# Designing a minibinder against a cupin domain

The target is a cupin domain protein from Actinomycetes.

Target sequence: MTTWVLSGDDGRNGLTVARIRVVRPASRRPEDQRVHPGRDWFTVLSGTIELLLGEREVLVHEGEAASFSTMTPHAFGARGGPAEVIAVFDPDGERNHVDA

Starting binder sequence: GEDVVIFPMSPEEMAELKREARKIFKEHGFDSDEKVVENIEDMVLMLAFFIKAAKSGKLDEDDVDKLLGAFKDMLEDMDKELFDELMDLVRKR

Predicted complex (target, then binder):
Amino acid sequence: MTTWVLSGDDGRNGLTVARIRVVRPASRRPEDQRVHPGRDWFTVLSGTIELLLGEREVLVHEGEAASFSTMTPHAFGARGGPAEVIAVFDPDGERNHVDA
Amino acid sequence: GEDVVIFPMSPEEMAELKREARKIFKEHGFDSDEKVVENIEDMVLMLAFFIKAAKSGKLDEDDVDKLLGAFKDMLEDMDKELFDELMDLVRKR
């Protein structure tokens, strides 16, 4: 997973905006799902994202956008090949999405 | 649950929005770096998705306001008139 942060260093004045290229499937292990305060927003530019929310799986296809609470255990990955998204997330989400 | 919301946009609507946004970028002098233009086009598209979601009642208006704030912080510092025109474009749909 490769992340290009589009917002400045000033994430404390607002959310982080990033372009993210996702190449691996989401981990199916429940212990790999994360929980943190906030909300994520993303738009799928190409490919398909699989979003795991606990035991649920939500597919978000090219030309769709999704938003979800990050207080729900979550993981995401690409399905059927690389995917690319624009995402917006809280500072806690920044630590989870930028370092991955 | 209701904590997940998905919104589609037709390829035709997406293409039209990108074309109109690029016209606005050119009017404000932002047409010289293709990567910058592409990133802003994609952010405008994202904003349009979530404004549509808010209008449909499927997304909390407070969450949309946070998203708008993030884009405002980025775009208004660059050019206030650019941000205003992009918002007009997005809200008219």

Every structure and binding effect described here is a computed prediction, and none comes from a measurement.

## The binder's N-terminal strand and second helix

If D3E is engineered into the starting binder, our first working design, the target is predicted to find it an unchanged partner. Binder D3, in the loop before the strand, forms a salt bridge with target R56 and hydrogen bonds with target T72 and the S69 backbone. The longer glutamate keeps only the salt bridge, which may be enough here. We keep the working design, as we do whenever a mutant fails to improve on it.

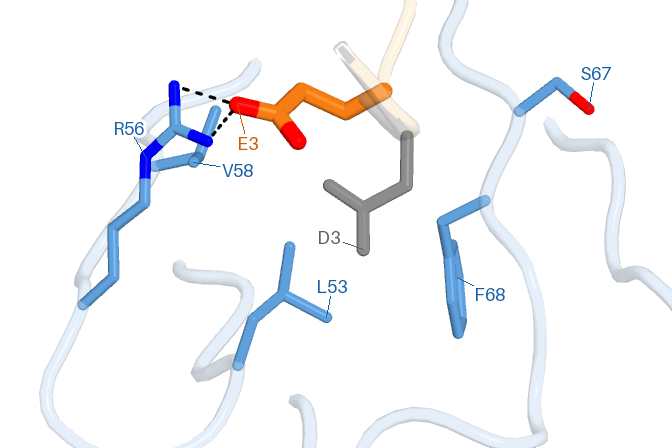
D3E near target R56, S67 and F68, with the old binder laid onto the new pose, the old side chain gray, the new one orange and target residues blue. Dashes in these pictures mark polar contacts in a single prediction; the discussion ignores those that don't recur across predictions.

Let's talk about F49L, K66E and M74D. Together they leave predicted binding about the same. In the binder's second helix, leucine 49 still packs against target T43 and A65 but gives up G63 and E64. In the third helix, glutamate 66 trades a salt bridge with target D90 for a backbone hydrogen bond to N13. Aspartate 74 leaves target L6 and V17, stays against S7 and bonds to the G8 backbone. The strand's pairing also shifts, so gains and losses may cancel.

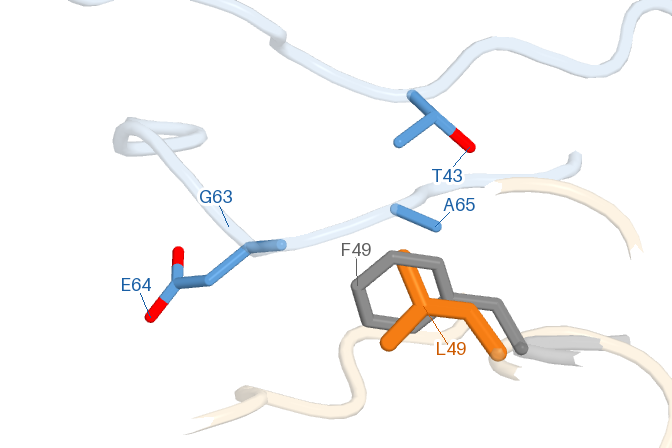
F49L beside target T43, G63, E64 and A65.

The mutant carrying D3F, M43V and F50I is predicted to bind far less tightly than the working design. No reliable complex emerges, so we can only consider what is removed. Phenylalanine cannot replace binder D3's salt bridge, binder M43 only grazed the target, and binder F50 lay against target W41, A65 and A66. The blame cannot be assigned to any one mutation.

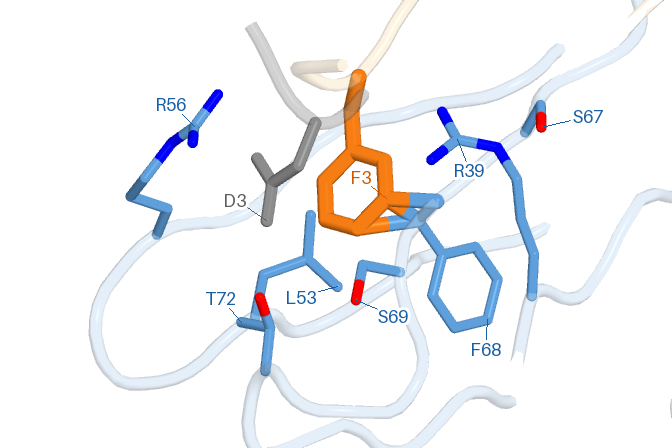
D3F with target R56, S69, T72 and their neighbors.

With V4Y, the target is expected to find the binder about as good a partner as before. Valine 4, on the binder's strand, packs against target L53 and F68, and tyrosine keeps both while reaching V58. This hydrophobic patch seems to have room for a ring without rewarding it.

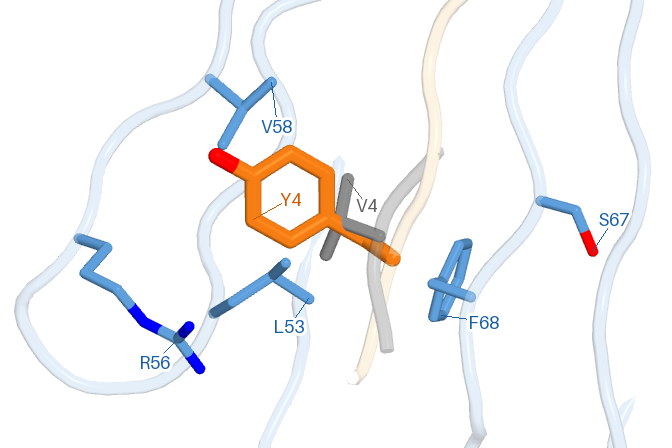
V4Y beside target L53, V58 and F68.

Consider D3E, I6R and N39Q. In combination they hurt predicted binding. Glutamate 3 again keeps only the bridge to target R56. On the strand, arginine 6 gives up packing against target V58 and E64 for a hydrogen bond to the L59 backbone, while glutamine 39, in the second helix, loses touch with target L6. Since D3E alone was tolerated, suspicion falls on the other two or on the combination.

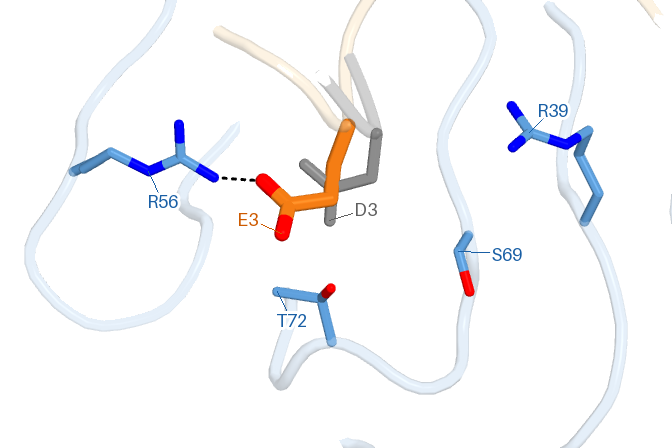
D3E near target R39, R56, S69 and T72.

The D3N, F49I and A70F mutant binds far more weakly than the working design in the prediction. Its placement on the target is too uncertain to read contacts from. Asparagine removes the charge facing target R56, isoleucine replaces the ring against target T43 and A65, and phenylalanine adds bulk where the binder's third helix meets target L15. Any of these could contribute.

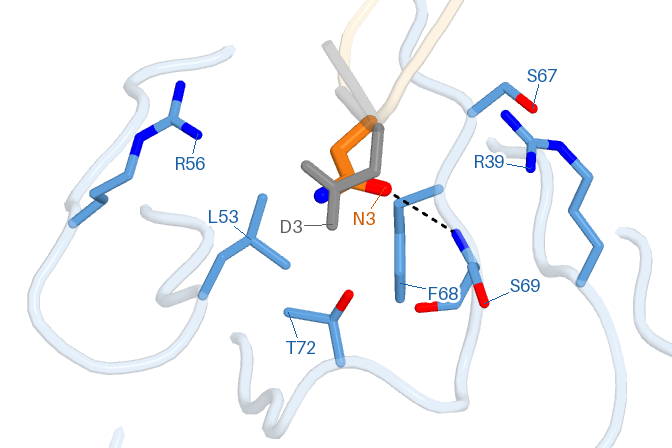
D3N with target R56, S69, T72 and their neighbors.

Put F49Y into the binder, and its predicted affinity stays about the same. The ring still lies against target T43, G63 and A65, losing E64 but gaining a hydrogen bond to the G63 backbone. A new hydrogen bond often buys little, because both partners must first give up bonds to water.

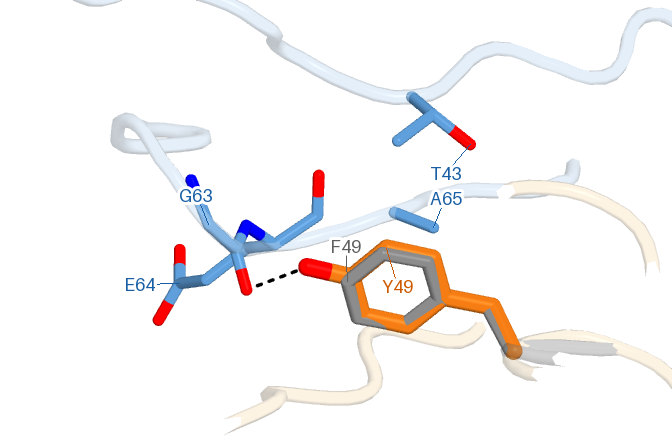
F49Y beside target T43, G63, E64 and A65.

Now take G1S, F7V and K66M. Together they help predicted binding greatly, and this mutant becomes the working design. Binder residue 1 only brushes the target before and after. Valine 7 keeps the strand's backbone hydrogen bond to target A65, and its branched side chain generally suits a β-strand. Methionine 66 exchanges contacts with target L15 and D90 for a backbone hydrogen bond to N13. These modest changes do not explain so large a gain, and no mutation can be credited alone.

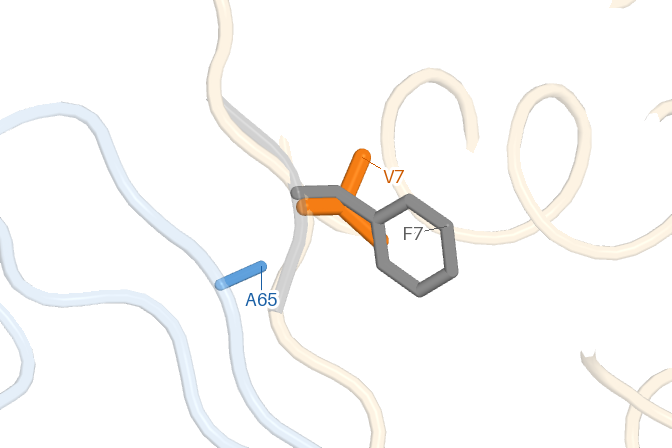
F7V beside target A65.

## The helices and strand around target W41 and G63

The M14N mutant is predicted to bind less tightly than the new working design. Methionine 14, in the binder's first helix, packs against target G63, whereas asparagine makes no lasting contact. Glycine leaves its backbone exposed, and a long nonpolar side chain probably covers it better than a short polar one.

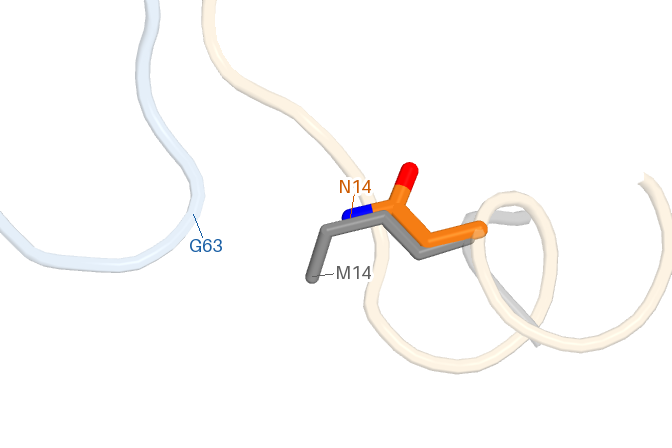
M14N near target G63.

If V64Q is introduced, the target is predicted to find the binder a much looser partner. In the working design, valine 64 of the third helix rests against target W41, and glutamine does not. In the second helix, binder N39, D42 and M43 also lose contacts with target R19, L45 and V17, respectively. A polar group here may disturb how the helices sit, beyond the loss of local packing.

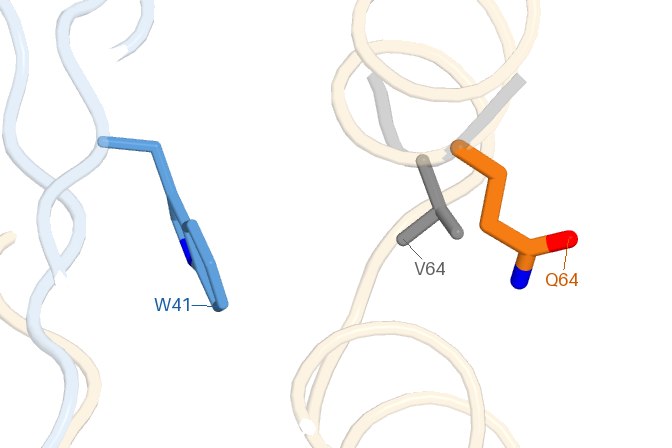
V64Q near target W41.

Let's talk about F49I on its own. It hurts predicted binding badly. Binder F49 packs against target T43 and A65, which isoleucine only skims, and the strand's pairing shifts. Tyrosine was tolerated here, as was leucine alongside other mutations, so a ring seems optional. The likelier problem is isoleucine's branch next to the backbone, which suits a helix less well and changes the side chain's reach.

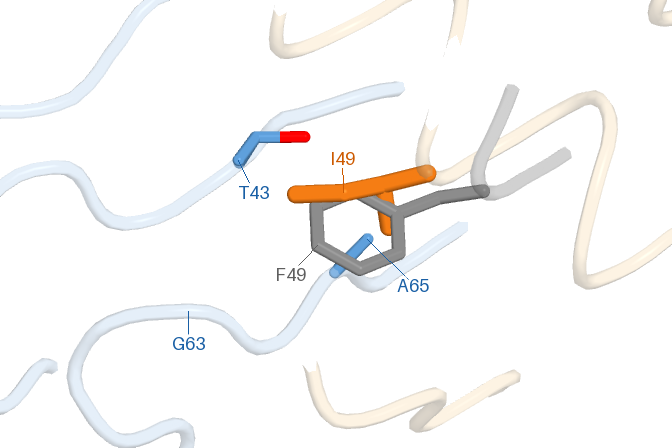
F49I beside target T43, G63 and A65.

The P8G mutant is expected to bind about as tightly as the working design. At the end of the binder's strand, proline and glycine both make only glancing contact with target G63 and E64. Some packing is gained elsewhere and some lost, and proline's rigidity appears dispensable.

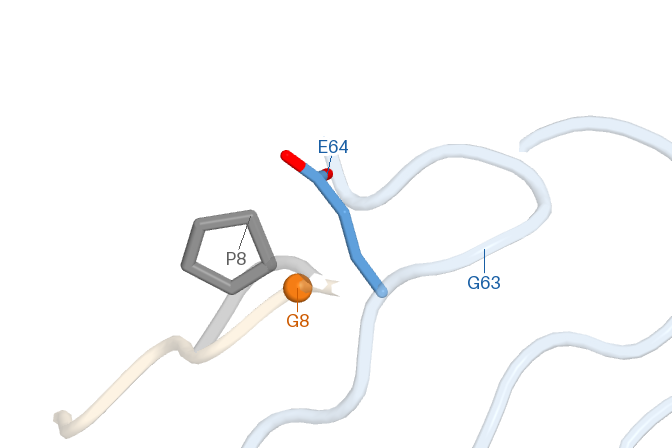
P8G near target G63 and E64.

With I6V, the target is predicted to find the binder a tighter partner, so this mutant becomes the working design. Isoleucine 6 packs against target V58, E64 and A66, while valine keeps only E64. Binder D3 also regains its hydrogen bond to target T72. The smaller side chain may let the strand settle more comfortably, a reminder that more packing need not mean a better fit.

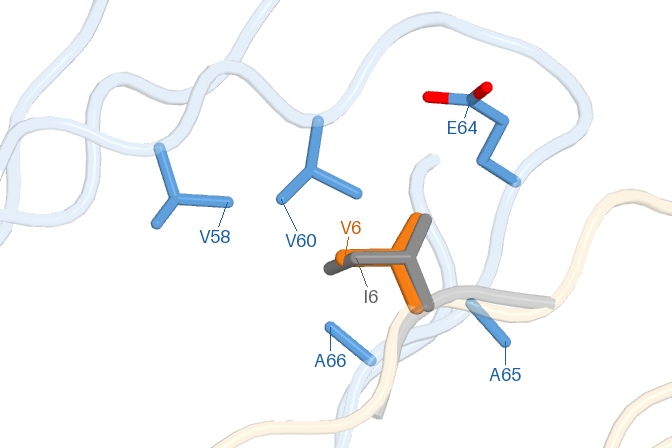
I6V among target V58, V60, E64, A65 and A66.

Return to D3E, now in this working design. Here it hurts predicted binding. Glutamate keeps the bonds to target R56, S69 and T72 and even packs against T72, but binder M46 and V64 lose contact with target I86 and W41, respectively. The local contacts do not explain the decline. D3E was neutral in the starting binder, so its effect seems to depend on the surrounding sequence.

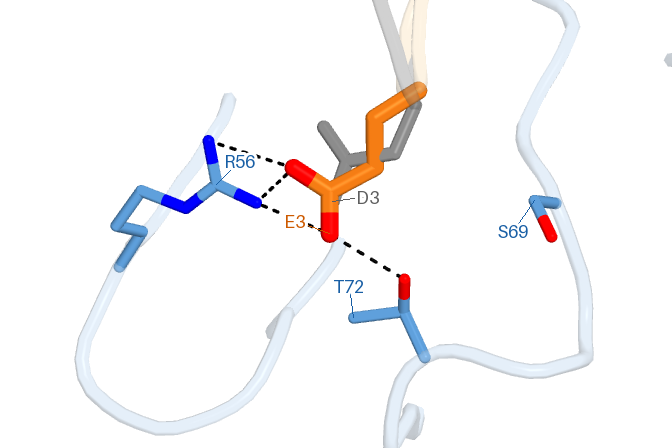
D3E beside target R56, S69 and T72.

## The third helix and its neighbors

The D77R mutant has about the same computed affinity as the working design. Aspartate 77, in the binder's third helix, has no stable contact, and arginine only just reaches target D10. Opposite charges that meet loosely at a wet edge of an interface usually contribute little.

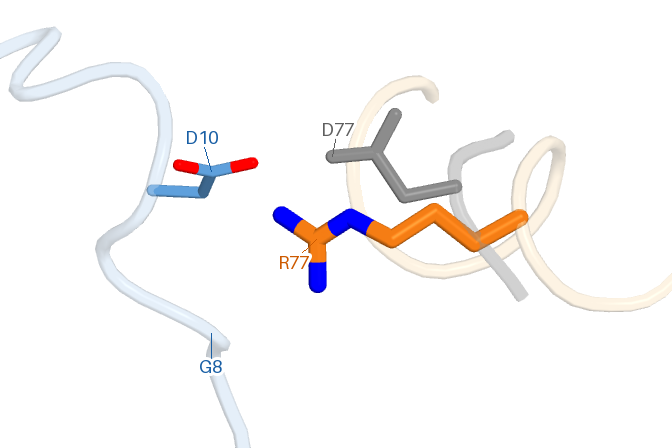
D77R near target G8 and D10.

If V7Y, M9H and D73W go in together, the target is expected to find the binder a far looser partner. Tyrosine 7 keeps the backbone bond to target A65 and adds packing on A65 and A66, and tryptophan 73 reaches target S7. Histidine 9, just past the strand, loses methionine's packing on target T43, G63 and E64 and its backbone bond to G63. Binder M46 also leaves target F42 and T43. The losses around T43 are a plausible cause, though no mutation is isolated.

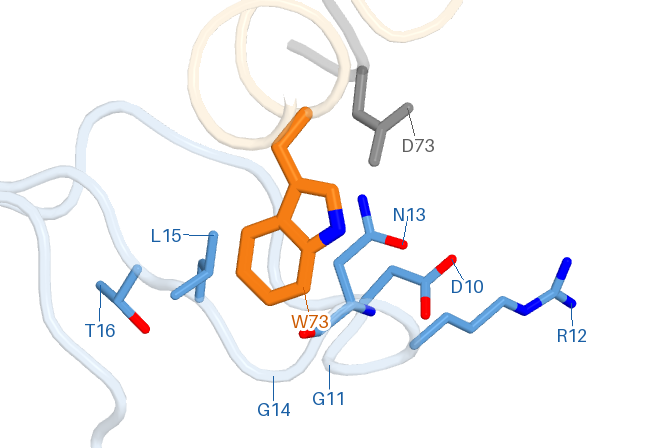
D73W beside the target stretch from D10 to T16, including R12 and L15.

Next come P8A, F50L and D63G. Together they sharply weaken predicted binding. Alanine 8 remains peripheral. In the second helix, leucine 50 keeps target W41 but loses A65, A66 and S67. In the third, glycine 63 abandons target R39 and W41 and may also loosen the helix. Thinner coverage around W41 could explain the result, but the mutations' shares are unknown.

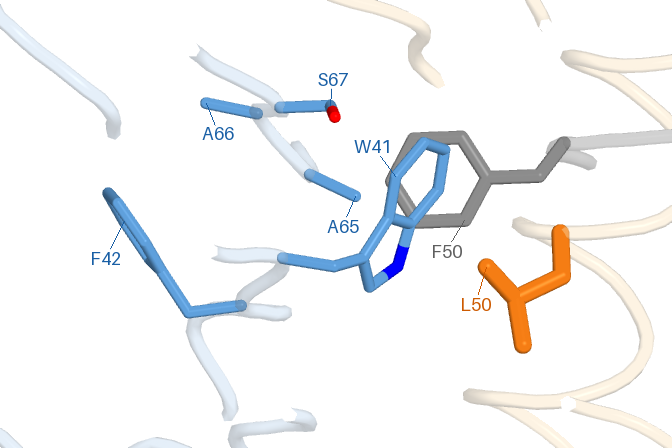
F50L beside target W41, F42, A65, A66 and S67.

The M74V mutant is predicted to bind about as tightly as the working design. Valine at this third-helix position keeps methionine's packing against target L6, S7 and V17, so the extra length seems unnecessary. Binder V64 slips away from target W41 at no evident cost.

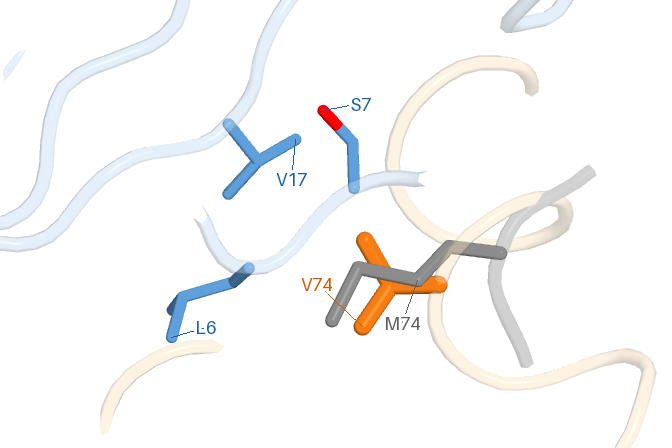
M74V beside target L6, S7 and V17.

Introduce E2A, D63N and M74S, and the target is predicted to find the binder a looser partner. Alanine 2 loses a faint contact with target R39. Asparagine 63 keeps target W41 but loses R39, perhaps for want of a negative charge. Serine 74 keeps only target S7. Aspartate 74 lost the same packing in a mutant that held level, so we cannot simply blame the serine.

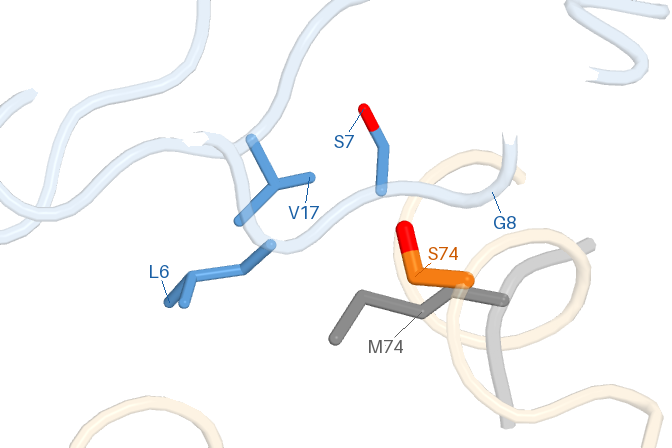
M74S beside target L6, S7, G8 and V17.

## What this target wants from a binder

The best design carries G1S, I6V, F7V and K66M. It is predicted to bind far better than the starting binder, and its interface is modelled with confidence.

Final binder sequence: SEDVVVVPMSPEEMAELKREARKIFKEHGFDSDEKVVENIEDMVLMLAFFIKAAKSGKLDEDDVDMLLGAFKDMLEDMDKELFDELMDLVRKR

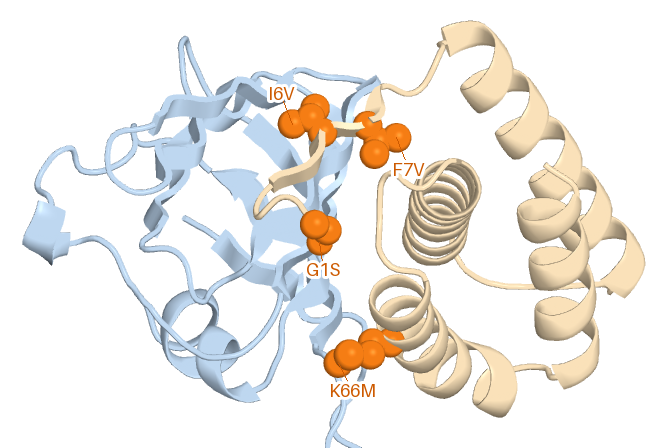
The final complex, with the target pale blue, the binder pale orange and the side chains that differ from the start shown as orange spheres.

The predictions favor a binder strand that pairs with the target's backbone, through binder D3, V5, V7 and M9 opposite target S69, S67, A65 and G63. They favor aspartate at position 3, facing target R56, and a compact valine at position 6. Position 4 accepts either valine or tyrosine. Valine 7 and methionine 66 are worth keeping with serine 1, since their benefit appears only as a set.

On the helices, the predictions favor mostly nonpolar coverage: binder M14 over target G63, F49 or tyrosine near target T43 and A65, F50 and V64 around target W41, and methionine or valine at 74 against target V17. Binder M46, L67 and F71 pack around target V88, and binder D42 forms a salt bridge with target R19, although these positions were never varied.

The clearest things to avoid are glutamine at binder position 64, isoleucine at 49, asparagine at 14 and, in the improved binder, glutamate at 3. Replacing binder M9, F50 or D63 also looks risky, though that evidence comes only from combined mutations. Extra contacts from larger side chains, as in V4Y and D77R, bring no predicted gain.